# Side-chain swaps in a nanobody against a bacterial DUF35 domain-containing protein

Target sequence: MSNAKAELKPDREYFPASRPWKEENGEVRLIGMRCAVCGTHAFPAKDICHECGDEKGVEPALLSPTGTLYSFSEVHAKMKGFPSPYVVGYVDLENNVRVFGQVEHTAAELKVDEPVRIVLGPVKSNADGVPVISYKFRKR

Starting nanobody, numbered sequentially rather than by an antibody scheme: EVQLQASGGGLVQAGGSLRLSCAASRSLSSFIILGWYRQAPGKQRELVASIILRKLLEYPDSVKGRFAISRDNAENTVYLQMNSLKPEDTAVYYCNTLDSDMREFWGQGTQVTVSS

Here is the predicted structure of the unmutated complex.
């Protein structure tokens, strides 16, 4: 049983554990929602459409793997497990949905309207120093 | 703050059935993903079942056809029906929810032990 501790400490963790994304053919697509009534998209998903209020027409939808960087900023706050600084931003995906998340590059390397794609990568470390993987944005 | 109360674990013989419940302290409609996870001794925690937006059900191959996740919105409760139980299903089972702000909530575990 010499490997019991190794089996209890994975080399990565995912946030969220439910992983609202799919990996297919080297692409990462977020799982959001689409309203079948008015056509709007959202991420994170909601059980009711924020535009028209419909509940029955809300359905899971795979979103575009690519978009453009709308805005970004450096986060300098020291938070448990997060690097300091790191970059966050809003990205307009080609589904006309704006998504918030970490951006892989330094602020000096980025500009508004830059084409980006969704990737998976570390966003923080947990208490055991294990990387926590989630969606991020990377320059194309 | 969200409270998740998982219950229904216990000792059961192989081939038997068990139903787990997870009561939420607020409306299930406020969550975009509802799920059950399990962790056996010496193993990594794994997905057992999930519901995405009330419609998309996902199961790993190891439980597909034997386990079923469901929800009762009136009772704010998520269920896991486990049939044809095997000793390999022995684990602590956890419920998990994700809301529309990407906040994740975990219930306390409930032990399931399947004897041969």
């Amino acid at each position: 049983m010499s490997n019991a501790k190794a089996e209890l400490k994975p080399d990565r963790e995912y946030f969220p554990a439910s992983r609202p994304w799919k990996e297919e053919n080297g692409e990462v697509r977020l799982i959001g929602m689409r309203c079948a009534v008015c056509g709007t998209h959202a991420f994170p998903a909601k059980d009711i459409c924020h535009e028209c209020g419909d509940e029955k027409g809300v359905e899971p939808a795979l979103l575009s793997p690519t978009g453009t960087l709308y805005s970004f900023s450096e986060v300098h706050a020291k938070m448990k497990g997060f690097p300091s600084p790191y970059v966050v931003g809003y990205v307009d995906l080609e589904n006309n949905v704006r998504v918030f998340g970490q951006v892989e590059h330094t602020a000096a390397e980025l500009k508004v309207d830059e084409p980006v794609r969704i990737v998976l990568g570390p966003v923080k470390s947990n208490a055991d120093g294990v990387p926590v993987i989630s969606y991020k944005f990377r320059k194309r | 703050e969200v409270q998740l109360q998982a219950s229904g674990g216990g000792l059961v013989q192989a081939g038997g059935s068990l139903r787990l419940s997870c009561a939420a302290s607020r409306s299930l409609s406020s969550f975009i993903i509802l799920g059950w996870y399990r962790q056996a001794p010496g193993k990594q925690r794994e997905l057992v079942a999930s519901i995405i937006l009330r419609k998309l059900l996902e199961y790993p191959d190891s439980v597909k056809g034997r386990f079923a996740i469901s929800r009762d919105n009136a009772e704010n409760t998520v269920y896991l029906q486990m049939n044809s139980l095997k000793p390999e299903d022995t684990a602590v089972y956890y419920c998990n929810t994700l809301d529309s702000d990407m906040r994740e909530f975990w219930g306390q575990g409930t032990q399931v032990t399947v004897s041969s």

All structures and binding outcomes here are computational estimates, and none has been measured.

## I33K, L53S and R54L

In the starting nanobody, Ile33 of CDR1 touches target Ser18. In CDR2, Leu53 rests on target Met33, Ala45, Val58 and Pro60, while Arg54 forms a salt bridge with target Asp47. Swapping all three is predicted to impair binding severely. No reliable pose emerges, and the loss could come from reduced nonpolar packing, the missing charge pair or both.

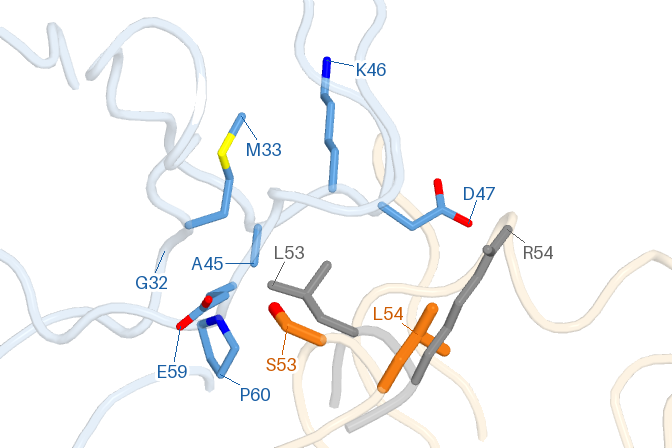
L53S and R54L near target Met33, Ala45 and Asp47, with old side chains gray, new ones orange and target residues blue. Throughout, dashed lines are the polar contacts of just the one model drawn; some don't hold up in repeat predictions, and the text doesn't count them.

## L53V

Here only Leu53 changes, shortening the side chain that lies against target Met33, Ala45, Val58 and Pro60. The variant is a better predicted binder and becomes the current lead. Val53 contacts target Ala45, Glu59 and Pro60, and binder Ile33 gains target Pro20. Binder Arg54 trades its salt bridge for hydrogen bonds to the backbone of target Asp47 and Glu55, while binder Lys55 loses its backbone bonds. A compact, still nonpolar residue may let the loop settle more comfortably.

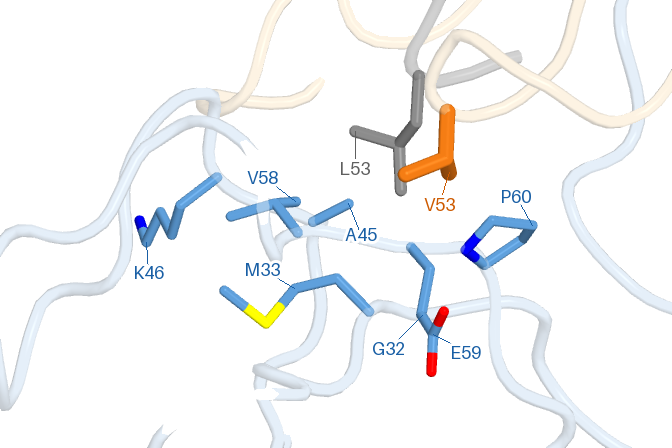
L53V beside target Met33, Ala45, Val58, Glu59 and Pro60.

## K55H

Lys55 in CDR2 lies against target Pro60. With histidine there, the modelled interaction gets much weaker. His55 hydrogen-bonds to the backbone of target Val58 but gives up the proline contact. A rigid ring may fit this spot poorly, though the contacts hardly explain so large a drop.

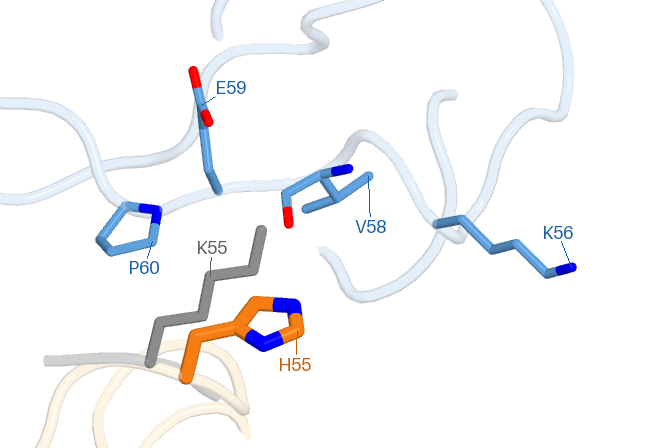
K55H near target Val58, Glu59 and Pro60.

## I32L

Ile32 in CDR1 touches target Ala45. Its isomer leucine gives a poorer predicted binder. Leu32 keeps that contact, and binder Ser29 and Arg71 even gain interactions with target Asp47. The contacts leave the loss unexplained, a reminder that extra interactions need not mean a better fit.

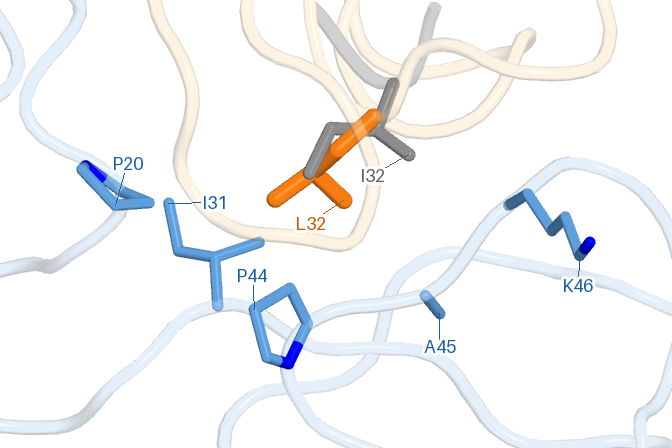
I32L near target Pro44, Ala45 and Lys46.

## S29N

Ser29 in CDR1 only grazes target Asp47. Asparagine leaves predicted binding about the same, and the current lead keeps serine. Asn29 brushes target Asp47 and Glu55, probably too lightly to matter.

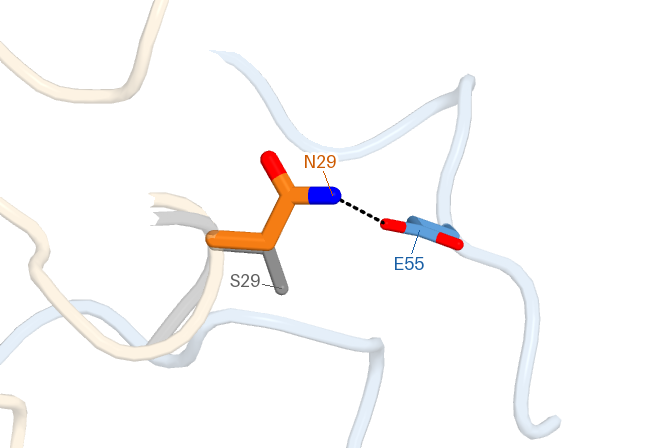
S29N near target Glu55.

## S29G, R54E and N96V

Binder Ser29 and Asn96, the latter in CDR3, skim target Asp47 and Ser18 respectively, while binder Arg54 bonds to the backbone of target Asp47 and Glu55. These swaps are predicted to destabilize the complex greatly, and no dependable pose remains. Placing glutamate beside acidic residues suggests charge repulsion, although the other swaps may contribute.

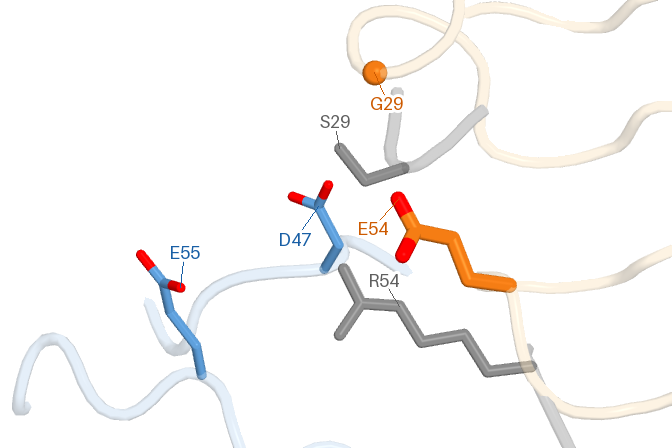
R54E and S29G near target Asp47 and Glu55.

## S29N, I33V and K55G

Alongside the peripheral Ser29, this variant changes binder Ile33, which touches target Ser18 and Pro20, and binder Lys55, which touches target Pro60. It is a far poorer predicted binder. Val33 no longer reaches Pro20, and neither Asn29 nor Gly55 holds a steady contact. Since S29N alone is neutral, the two shortened side chains are the likelier causes.

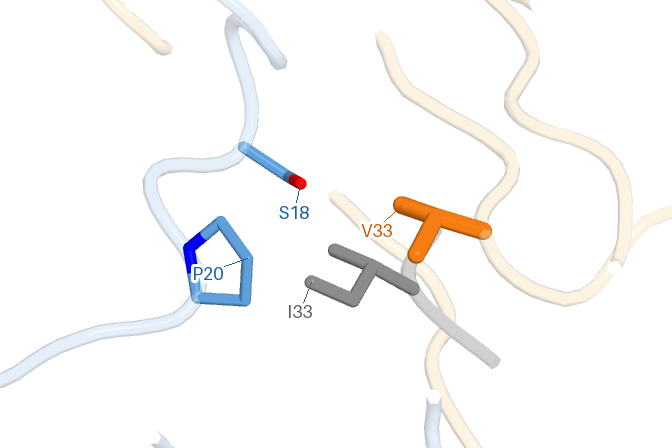
I33V beside target Ser18 and Pro20.

## V53L, K55R and M102G

Binder Val53 and Lys55 both meet target Pro60, and Met102 in CDR3 lies on target Pro16 and Pro44. The modelled interaction weakens sharply, leaving no trustworthy pose. Leucine undoes the earlier gain at 53 and glycine removes a nonpolar side chain from the prolines, but neither effect can be separated from that of K55R.

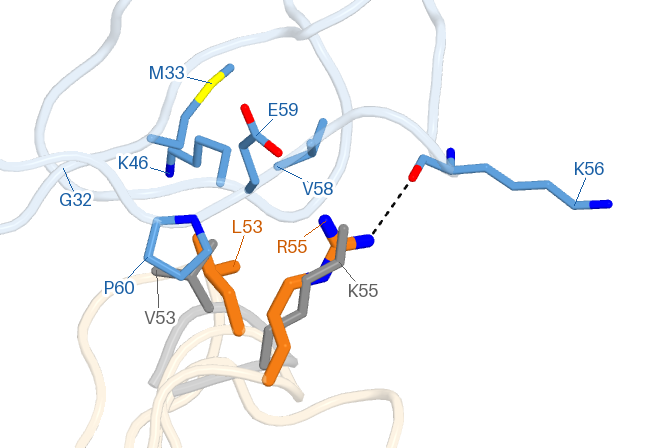
V53L and K55R near target Met33, Val58, Glu59 and Pro60.

## S29N, I32Y and L98S

Binder Ser29 grazes target Asp47, binder Ile32 meets target Ala45, and Leu98 in CDR3 sits against target Pro16. Together the swaps are predicted to impair binding greatly. Tyr32 spreads across target Pro20, Pro44 and Ala45 and bonds to the backbone of target Ile31, whereas Ser98 scarcely reaches Pro16. Lost packing at 98 may outweigh the ring's contacts, or the tyrosine itself may fit badly.

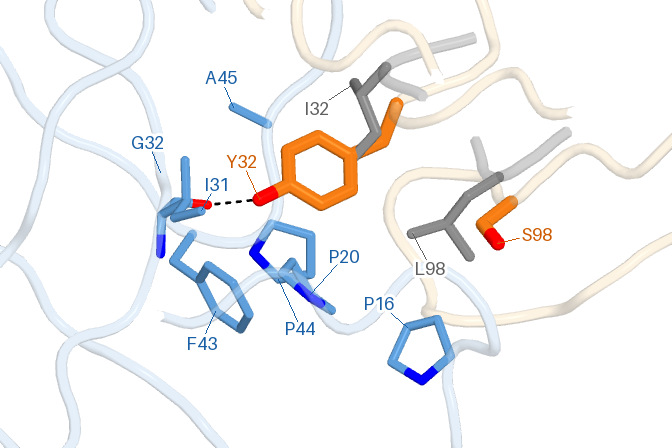
I32Y and L98S near target Pro16, Pro20, Ile31, Pro44 and Ala45.

## L98E

This swap changes only Leu98, the binder residue against target Pro16. The result is a much poorer predicted binder that cannot be placed with confidence. The site probably needs nonpolar packing, since a proline ring offers nothing to compensate a charged group for leaving water.

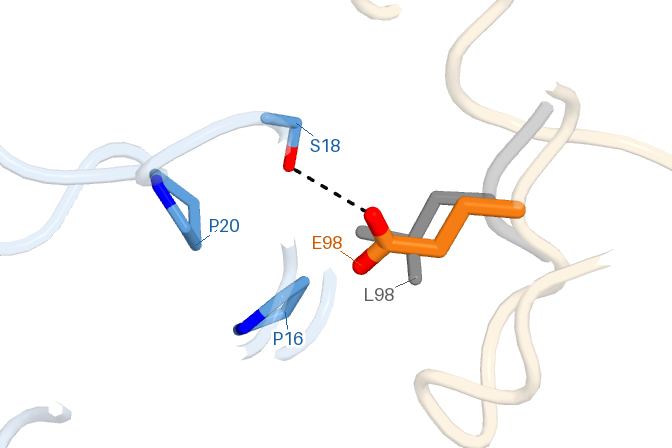
L98E near target Pro16, Ser18 and Pro20.

## S29T

Threonine adds a methyl group to binder Ser29, which lightly touches target Asp47. The modelled interaction is essentially unchanged, so serine stays. Thr29 makes the same glancing contact, consistent with a tolerant position at the rim.

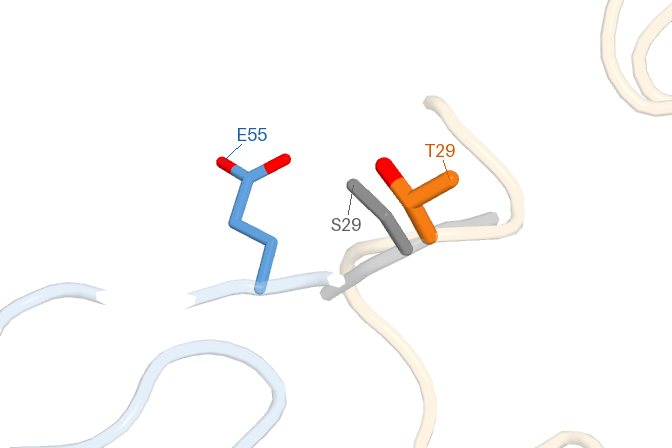
S29T near target Glu55.

## I32F, E58D and S100T

Binder Ile32 touches target Ala45, binder Glu58 in CDR2 pairs with target Lys22, and binder Ser100 in CDR3 skims target Pro44, Ala45 and Lys46. The combination is predicted to improve binding, and all three swaps enter the current lead. Phe32 covers target Phe43, Pro44 and Ala45, Thr100 rests on Lys46, and Asp58 has no lasting contact. Binder Arg54 also regains its salt bridge to target Asp47. Broader nonpolar packing is a plausible cause, but this variant cannot apportion the credit.

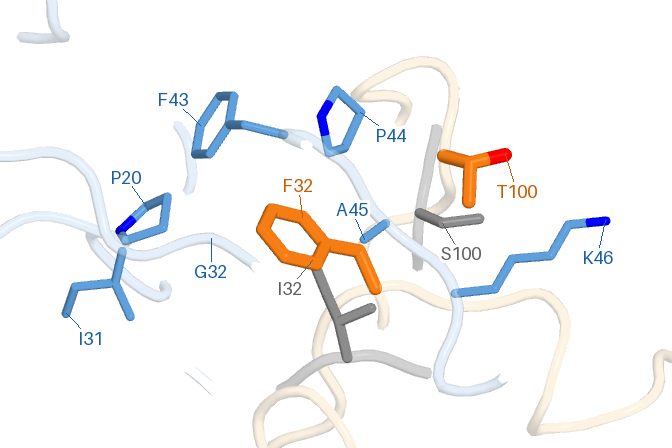
I32F and S100T beside target Phe43, Pro44, Ala45 and Lys46.

## F31A, L57F and L98P

Phe31 in CDR1 brushes target Ala45 and Lys46, Leu57 in CDR2 contacts target Ile31, and binder Leu98 contacts target Pro16. The swaps are predicted to destabilize the complex severely, and no convincing pose is found. Proline at 98 could both remove packing and distort CDR3, though the other changes may also cost something.

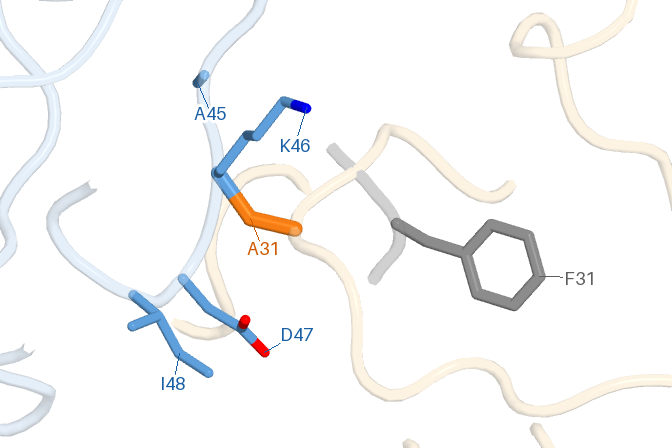
F31A near target Ala45, Lys46, Asp47 and Ile48.

## I33L, V53H and M102F

Binder Ile33 meets target Ser18 and Pro20. Binder Val53 now sits on target Met33, Val58, Glu59 and Pro60, and binder Met102 on target Pro16, Phe43 and Pro44. This variant is a far poorer predicted binder. Leu33 and Phe102 both widen their contacts, but His53 leaves Met33 and Pro60 for target Ala45, Lys46 and Asp47. Histidine may be too bulky and polar for valine's niche, although it is not tested alone.

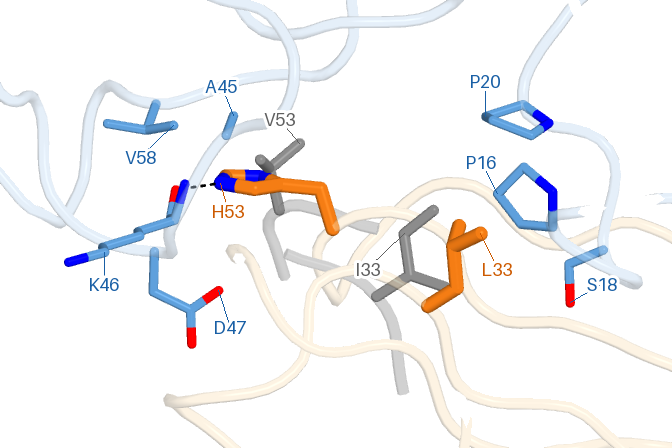
V53H and I33L near target Ser18, Pro20, Ala45, Lys46 and Asp47.

## F32Y, V53L and L98A

Binder Phe32 covers target Phe43 through Ala45, binder Val53 lies by target Met33 and Pro60, and binder Leu98 meets target Pro16. With all three swapped, the modelled interaction gets much weaker. Tyr32 keeps the ring's contacts and again bonds to the backbone of target Ile31, Leu53 loses Met33, and Ala98 still touches Pro16. Poorer fit at 53 and thinner packing at 98 are plausible causes, and tyrosine's own effect remains unknown.

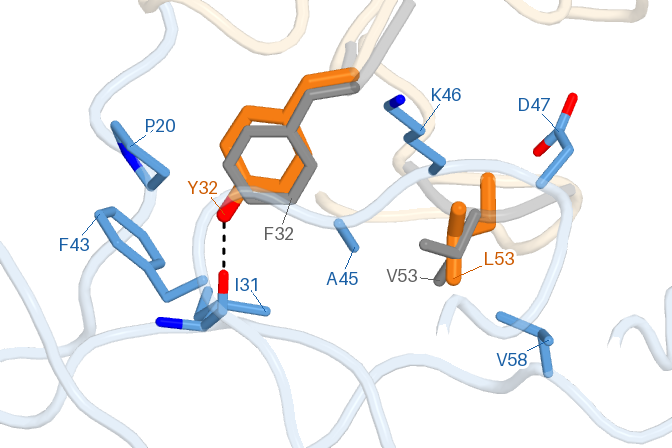
V53L and F32Y near target Ile31, Phe43, Ala45 and Val58.

## F32I

Binder Phe32, lying across target Phe43, Pro44 and Ala45, returns to isoleucine. This is predicted to impair binding greatly. Ile32 reaches only target Ala45 and Lys46, and binder Ile52 and Val53 lose target Pro60 and Val58 respectively. The single swap shows that the current lead depends on phenylalanine, probably because its ring spans a surface that isoleucine cannot.

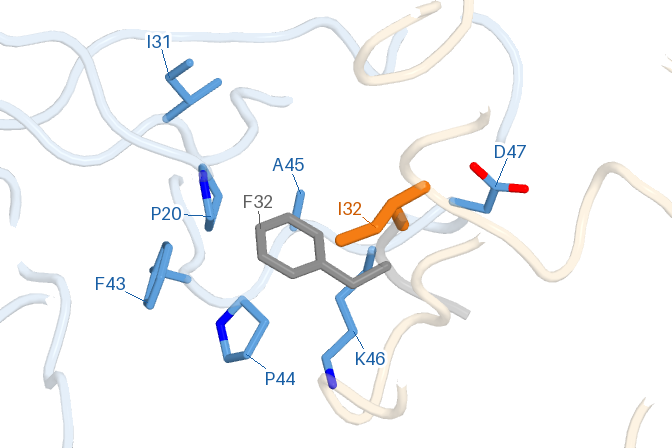
F32I beside target Phe43, Pro44, Ala45 and Lys46.

## L57I

Binder Leu57 rests against target Ile31. Isoleucine makes little difference to predicted binding and is not carried forward. Ile57 has no steady contact, while binder Lys55 gains bonds to the target backbone. Either the leucine contact is minor or nearby adjustments offset its loss.

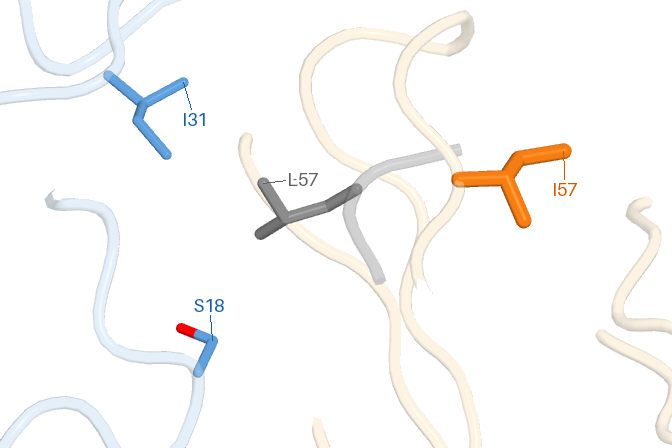
L57I near target Ser18 and Ile31.

## K55N

In the current lead, binder Lys55 forms a salt bridge with target Glu59 and touches target Pro60. The asparagine variant is a comparable predicted binder, and lysine is retained. Asn55 only grazes Pro60, while binder Arg54 loses its salt bridge to target Asp47 but gains backbone hydrogen bonds. Positive charge at 55 therefore seems dispensable, so the earlier histidine result may reflect shape.

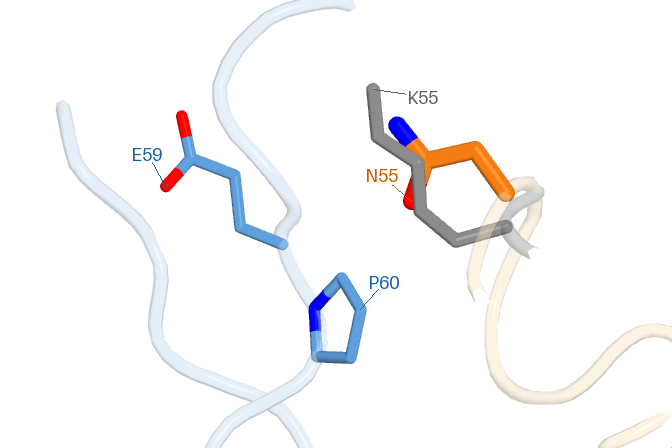
K55N near target Glu59 and Pro60.

## The best design

The best design carries L53V, I32F, E58D and S100T. It is a far better predicted binder than the start, with a confidently modelled interface.

Its sequence: EVQLQASGGGLVQAGGSLRLSCAASRSLSSFFILGWYRQAPGKQRELVASIIVRKLLDYPDSVKGRFAISRDNAENTVYLQMNSLKPEDTAVYYCNTLDTDMREFWGQGTQVTVSS

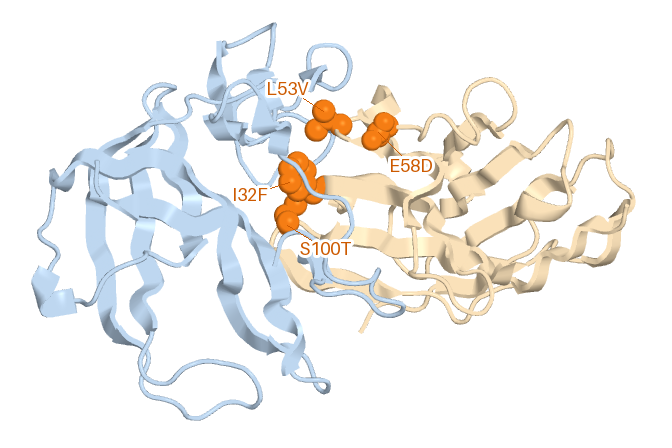
The whole final complex, with the target pale blue, the binder pale orange and side chains that differ from the start as orange spheres.

## What this target wants from a binder

The predictions favor well-fitted nonpolar side chains against a proline-rich surface, much of it in loops. The clearest preferences are phenylalanine at binder position 32, across target Phe43, Pro44 and Ala45, and compact valine at 53, against target Met33 and Val58 through Pro60. Leucine at 98 belongs on target Pro16: every variant replacing it fares much worse, though only glutamate is tested alone.

Evidence from combined swaps also favors keeping binder Ile33 on target Ser18 and Pro20, binder Met102 on target Pro16, Phe43 and Pro44, and a positive Arg54 beside target Asp47 and Glu55. Binder Tyr37, Glu104 and Trp106 meet the target's Phe15 to Ser18 stretch, and binder Arg71 pairs with target Asp47, but their importance is untested.

There is latitude for small polar residues at binder position 29, isoleucine at 57 and asparagine at 55. The predictions argue against leucine or isoleucine at 32, histidine at 55, glutamate at 98 and, less directly, an acidic residue at 54. They also caution against simply adding contacts, since several variants gain new ones yet are poorer predicted binders.